Mutating a minibinder against a probable dUTPase

The target is the probable deoxyuridine 5'-triphosphate nucleotidohydrolase of Methanothermobacter thermautotrophicus.

Target sequence: MMIGEQLLKKLFPDFEELVQPAGIDLRVDKVYRQMGPGSLIDDEKNLPPLEMLEPPIYRLEPGKAYLASVDRMIEIPEGYAMLYLPRSTLLRSFVSVQTAVGDPGFRGTLQFLLHNHGEYEYTLKRGERIVQAVVFPVEGSGKYSGSYQE

Starting binder sequence: NNEEERERQAFETYMQGLLQLADQIESGQMSPDERLTVKIALAAFELLVEYVREYPSPELRARLQRLLDRLLRAFAGNPAARERLRRIAQ

Co-folded model of the target and the binder:
Amino acid sequence: MMIGEQLLKKLFPDFEELVQPAGIDLRVDKVYRQMGPGSLIDDEKNLPPLEMLEPPIYRLEPGKAYLASVDRMIEIPEGYAMLYLPRSTLLRSFVSVQTAVGDPGFRGTLQFLLHNHGEYEYTLKRGERIVQAVVFPVEGSGKYSGSYQE
Amino acid sequence: NNEEERERQAFETYMQGLLQLADQIESGQMSPDERLTVKIALAAFELLVEYVREYPSPELRARLQRLLDRLLRAFAGNPAARERLRRIAQ
Repeated sequence: MMIGEQLLKKLFPDFEELVQPAGIDLRVDKVYRQMGPGSLIDDEKNLPPLEMLEPPIYRLEPGKAYLASVDRMIEIPEGYAMLYLPRSTLLRSFVSVQTAVGDPGFRGTLQFLLHNHGEYEYTLKRGERIVQAVVFPVEGSGKYSGSYQE
Repeated sequence: NNEEERERQAFETYMQGLLQLADQIESGQMSPDERLTVKIALAAFELLVEYVREYPSPELRARLQRLLDRLLRAFAGNPAARERLRRIAQ
């Protein structure tokens, strides 16, 4: 049984206007370029320093990668997981979006790696839909109920 | 009618999601042994099977079979996941 838009609106109330039949659309907010090295040595992480690009029109240079944040925090309820589908217009524009799965219980601001594989600049406006988070009920260590009686 | 169209859109979205997942496993971007990855594949595939059972057609059955073949290939290194996918398809 598909989850349905009404359940999705209840599960993700901050995304009500972005609900689709199988998930929620995600809008880009900030875009960052890398300003220095990072490292991971013996499980000790050092993230690269970042510089925010000037909104509202982001210009992604050929061959460069960027970190993009979503415009609002998300909570993935227990019993649900996500896959992220990049919008096809990005792929057709030689821009890839690196995605991972969304874990049950995650709370935070989603970020995605964007990479312009093309030979020309790609322009992206703040607020554009760039990814759909596809929502799945999952059976984990706990039982999936399907109930949202609140 | 609008409800049926929304279910069709959800079916297509889940189909795209599983095809992307299979691509990511085959390219080495995701592990076929990762528990959450397996759970997502099984859960999404089961929803697609349920849809095709509710709206049966030769075309949808063929698409579901091609997806199953694709998932079995992506999970070649995980016999347990392959067996569970086959059971869901029955």

All structures and effects on binding here are computed predictions, not measurements.

Q: In the starting binder, the first parent sequence, what follows from R to V at position 6 and A to I at position 10?

A: The variant is predicted to bind more weakly. In helix 1, V6 trades a salt bridge with target E5 for packing against target P21, while the bulkier I10 reaches no new partners. Either mutation could be responsible.

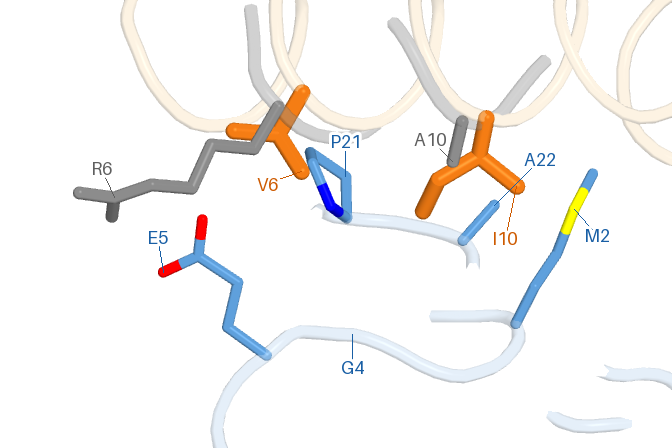
R to V at position 6 and A to I at position 10 near target M2, E5, P21 and A22, with old side chains gray, new ones orange and target residues blue. These views use one predicted model apiece and draw its polar contacts as dashes; the discussion ignores those that don't recur across predictions.

Q: What about L to A at position 19 with Q to A at position 29?

A: The predicted effect is negative. Loop position 29 loses its hydrogen bond to target Q98, and binder Q24 switches from target T99 to Q98. Position 19 has no lasting target contact, so any effect there is probably indirect.

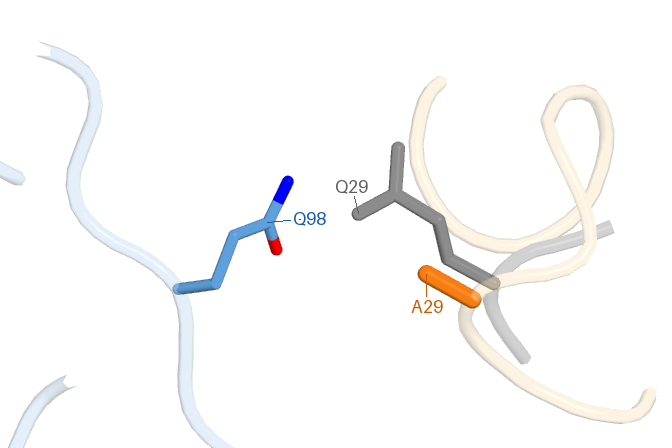
Q to A at position 29 beside target Q98.

Q: How does the binder fare with G to K at position 17, K to Q at position 39 and N to D at position 78?

A: It scores far below the parent sequence and cannot be placed reliably on the target. Binder G17 lay close to target L83 and L85, so a long, charged lysine may not fit that hydrophobic spot, though this mutation is not isolated.

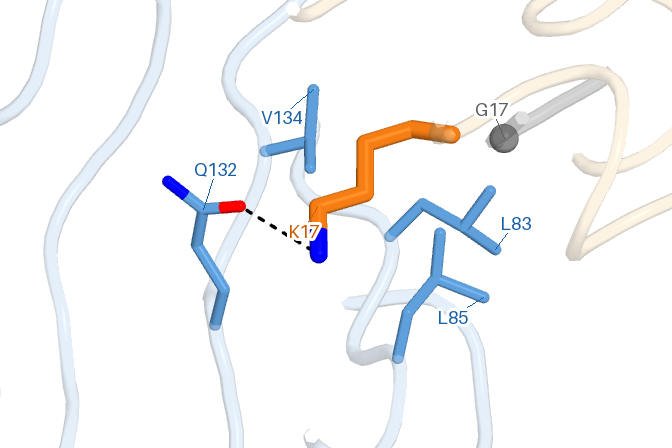
G to K at position 17 near target L83, L85, Q132 and V134.

Q: What comes of A to V at position 10, Q to T at position 24 and E to M at position 50?

A: Predicted binding weakens. Binder T24 preserves the hydrogen bond to target T99, but nonpolar M50 cannot replace glutamate's bond to the target M1 backbone. Binder V10 meets target M1 instead of M2, and binder Q20 loses its bond to the target Y84 backbone.

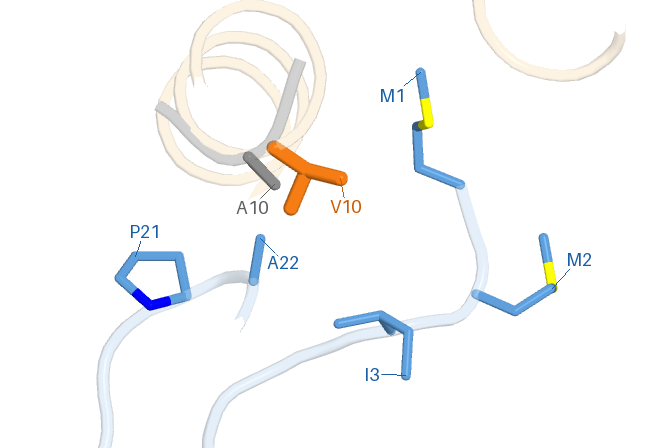
A to V at position 10 near target M1, M2, P21 and A22.

Q: What happens with Y to S at position 14 and K to H at position 39?

A: The predicted effect is strongly negative, with no dependable model of the complex. Binder Y14 lay against target M2, A22, V134 and F136 and hydrogen-bonded to the V135 backbone. Serine is probably too small to do either job.

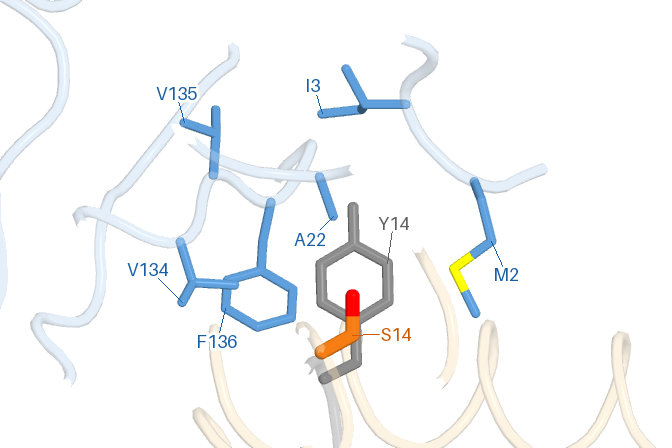
Y to S at position 14 among target M2, A22, V134, V135 and F136.

Q: And K to H at position 39 alone?

A: It scores about level with the parent sequence, which is retained. In helix 2, H39 leaves target E139 for S141, Y144 and S145 without net benefit. This points to the loss of binder Y14 as the cause of the previous drop.

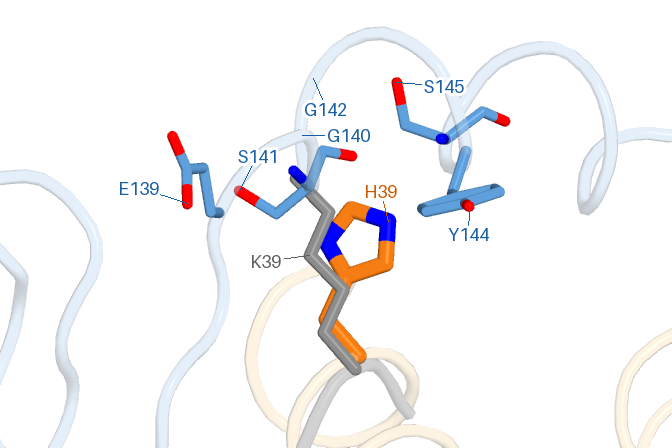
K to H at position 39 near target E139, S141, Y144 and S145.

Q: What is the effect of R to A at position 6, E to D at position 7 and K to Q at position 39?

A: The variant scores slightly above the parent sequence and replaces it. Binder A6 gives up the salt bridge to target E5 and rests on P21, while binder Q39 shifts from target E139 to V138. Binder D7 only grazes the target. These contacts do not clearly explain the small gain.

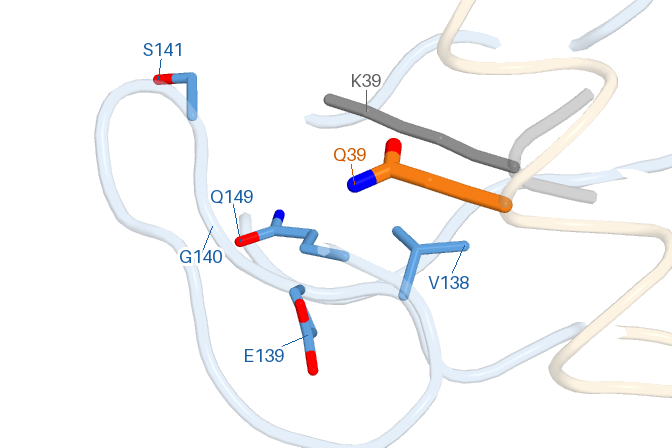
K to Q at position 39 near target V138 and E139.

Q: How about Q to W at position 16, L to V at position 47 and Y to H at position 51?

A: This variant is predicted to bind more weakly. Binder W16 reaches beyond target L85 to P86 and L91, but binder Q20 loses its bond to the target Y84 backbone. In helix 2, V47 moves from target P137 to M1 and M2, and the smaller H51 nearly loses target M2. These losses may outweigh the added packing.

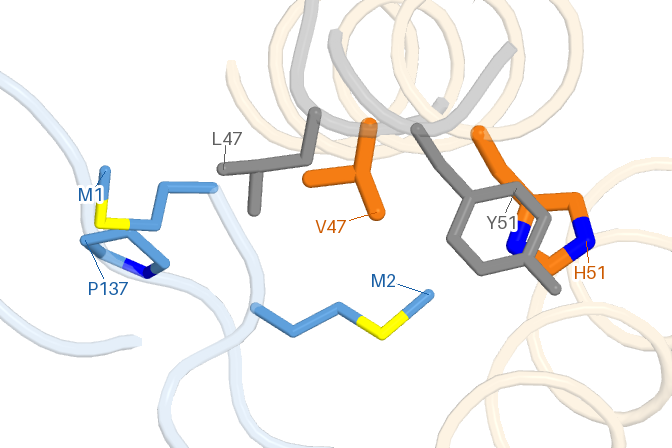
L to V at position 47 and Y to H at position 51 near target M1, M2 and P137.

Q: What results from A to R at position 6 and A to S at position 43?

A: The variant is predicted to bind more tightly and becomes the parent sequence. Binder R6 restores the salt bridge with target E5. The hydroxyl of binder S43 hydrogen-bonds to the backbone of target P137, a residue alanine only brushed. Either could contribute.

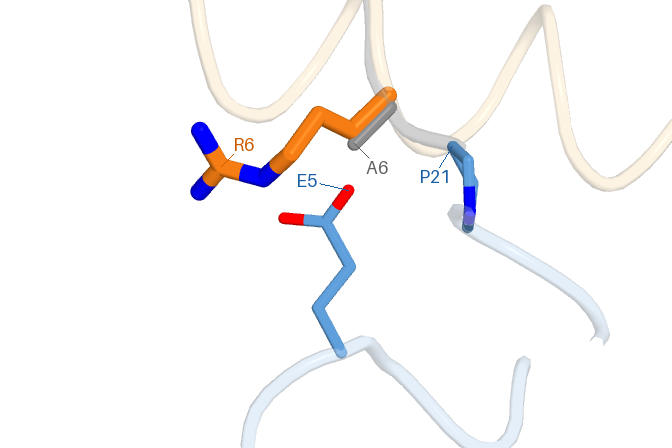
A to R at position 6 near target E5 and P21.

Q: What do R to A at position 6 and E to R at position 26 do?

A: Predicted binding hardly changes, so the parent sequence stays. The salt bridge with target E5 disappears again, and binder position 26 remains off the interface. The bridge thus seems dispensable, suggesting that binder S43 mattered more in the previous variant.

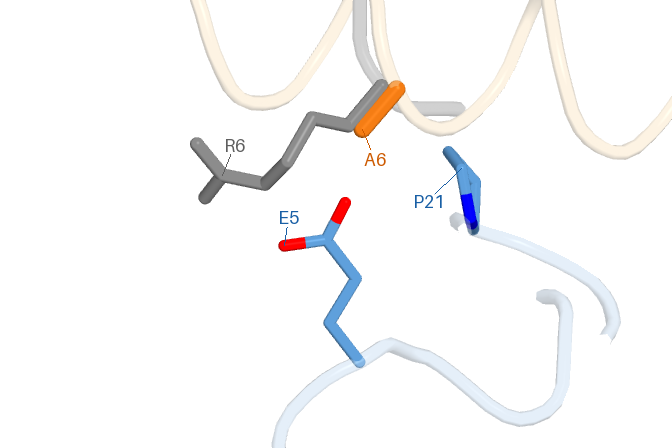
R to A at position 6 near target E5 and P21.

Q: How does A to Q at position 10 with Q to E at position 16 compare?

A: It scores far below the parent sequence. Binder Q10 gains hydrogen bonds to the target backbone at I3 and P21, but binder L21 and I40 lose target L83, and binder Q20 loses target Y84. The larger Q10 may shift the binder, or the charge of E16 may suit hydrophobic target L85 poorly.

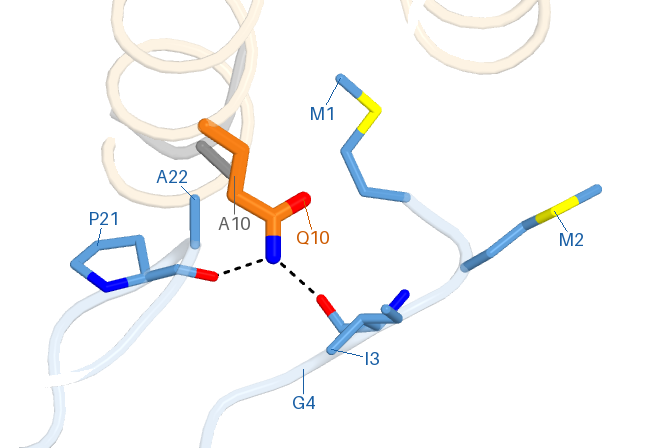
A to Q at position 10 near target M1, I3, P21 and A22.

Q: What about S to A at position 43 with L to V at position 48?

A: The predicted effect is negative. Without its hydroxyl, position 43 loses the bond to the target P137 backbone, and binder Y14 also loses its bond to target V135. This again supports serine, although binder V48, off the interface, could affect the fold.

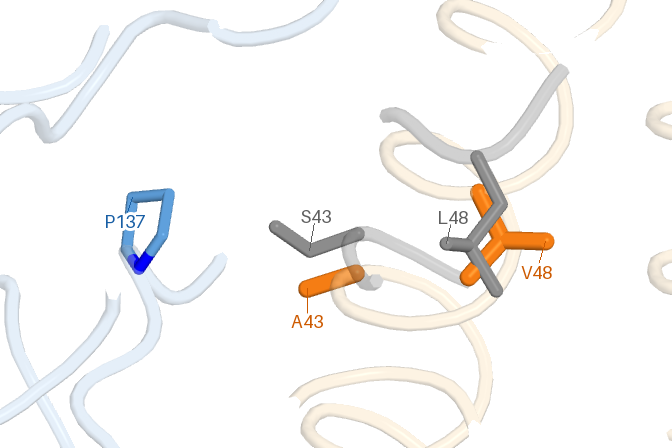
S to A at position 43 and L to V at position 48, shown with target P137.

Q: What happens with A to G at position 44?

A: The predicted effect is positive, and this becomes the parent sequence. Position 44 in helix 2 largely withdraws from target F136, while binder L18 now packs against that ring. Removing the methyl group plausibly makes room for the larger hydrophobic partner.

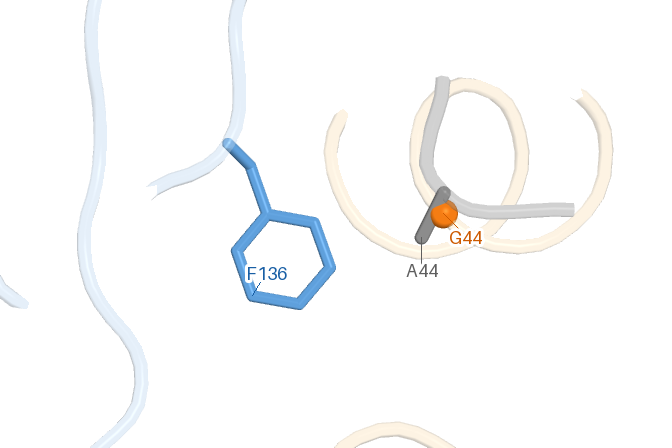
A to G at position 44 beside target F136.

Q: What follows from D to L at position 7, L to E at position 47 and I to M at position 88?

A: The predicted effect is neutral, and none is kept. Binder E47 hydrogen-bonds to the backbone of target M1 and M2, but position 7 loses its packing against target M1 and position 88 leaves target Y148. Gains and losses may cancel.

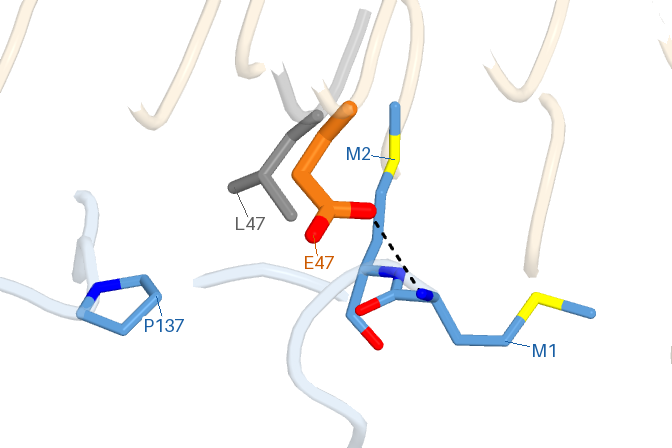
L to E at position 47 near target M1, M2 and P137.

Q: How do L to T at position 42 and R to H at position 84 fare?

A: The variant scores level with the parent sequence, which stays. The old side chains only skimmed target Y144 and Y148, respectively, so there was probably little to lose.

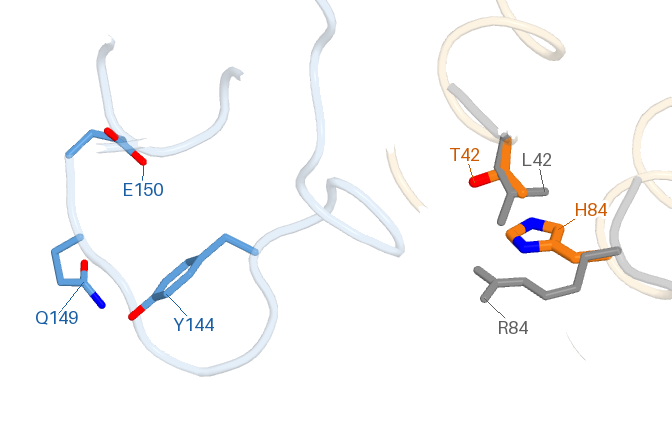
L to T at position 42 and R to H at position 84, shown with target Y144, Q149 and E150.

Q: What comes of Q to G at position 9 and L to Q at position 21?

A: Predicted binding is about the same, and neither is adopted. Binder G9 loses most contact with target P21, while binder Q21 still lies against target L83, perhaps using its methylene groups in place of leucine's.

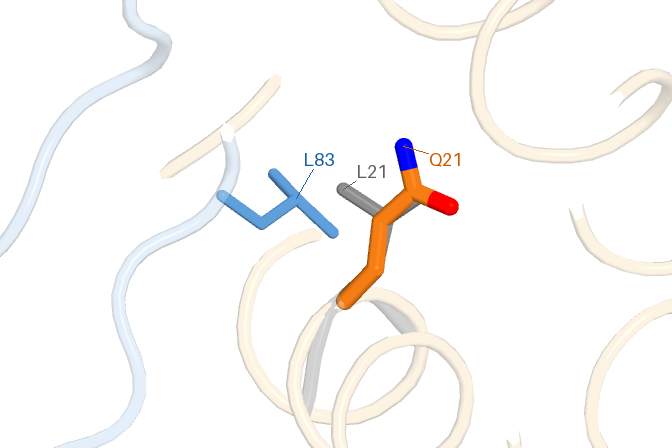
L to Q at position 21 beside target L83.

Q: And A to M at position 10 with L to V at position 47?

A: The variant scores close to the parent sequence and does not replace it. Binder M10 contacts target M2, P21 and A22, while the shorter V47 keeps only glancing contacts. Flexible methionine may fit position 10 more easily than the branched or polar residues tried earlier, though none was tested alone.

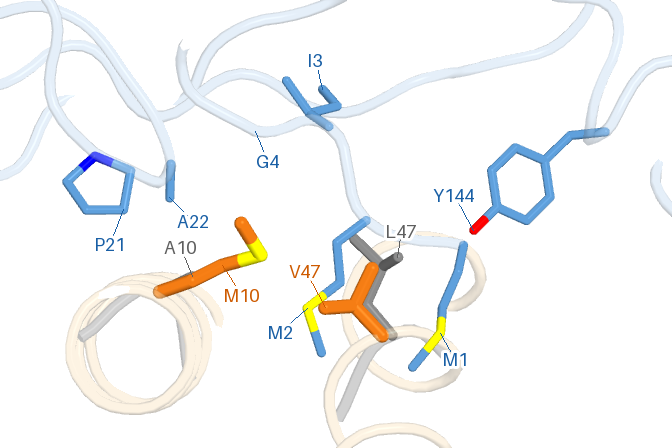
A to M at position 10 and L to V at position 47 near target M1, M2, P21 and A22.

Q: What is the effect of Q to Y at position 29 and I to W at position 88?

A: Little change in binding is predicted, and the parent sequence stands. Binder Y29 hydrogen-bonds to the target T99 backbone, and W88 in helix 4 trades target Y148 for a bond to S147. Such bonds may merely replace bonds to water.

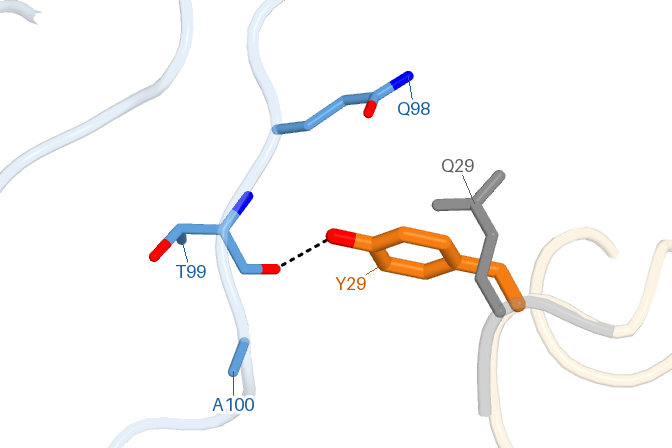
Q to Y at position 29 near target Q98, T99 and A100.

Q: What results from Q to Y at position 20 and L to I at position 36?

A: The predicted effect is neutral, so neither is kept. Binder Y20 exchanges the bond to target Y84 for one to T99 and adds packing against P86. Binder I36 holds target V101 and P104 but loses A81 and D103, possibly offsetting any gain.

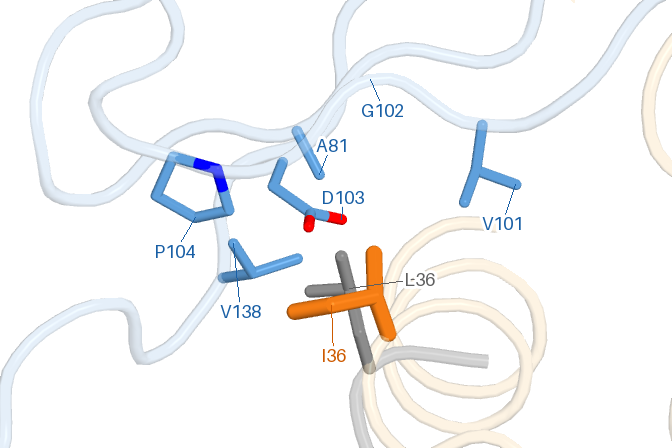
L to I at position 36 near target A81, V101, D103 and P104.

The best design carries E to D at position 7, K to Q at position 39, A to S at position 43 and A to G at position 44. It is predicted to bind far more tightly than the start, with a confidently modelled interface.

Final binder sequence: NNEEERDRQAFETYMQGLLQLADQIESGQMSPDERLTVQIALSGFELLVEYVREYPSPELRARLQRLLDRLLRAFAGNPAARERLRRIAQ

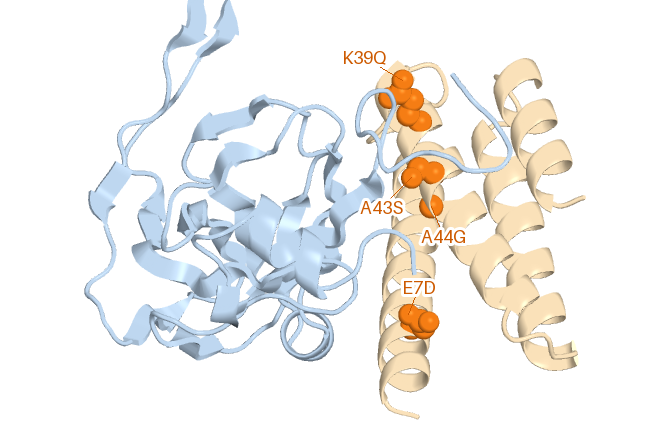
The final complex, with the target pale blue, the binder pale orange and side chains that differ from the start as orange spheres.

The predictions favor a binder whose first two helices cover the target's hydrophobic strand residues L83, V134 and F136. Tyrosine at binder position 14 appears central, combining ring packing with a backbone hydrogen bond, and nonpolar L18, L36 and I40 extend the packing. Glycine is favored over alanine at position 44, apparently leaving room for target F136. Serine at position 43 suits the target P137 backbone, while binder Q20, Q24 and Q39 supply further hydrogen bonds.

Binder positions 6 and 39 tolerate different side chains, and extra contacts alone do not ensure tighter predicted binding. With the caution that these mutations came in combinations, the predictions argue against shrinking Y14, placing lysine at position 17, or putting valine, isoleucine or glutamine at position 10.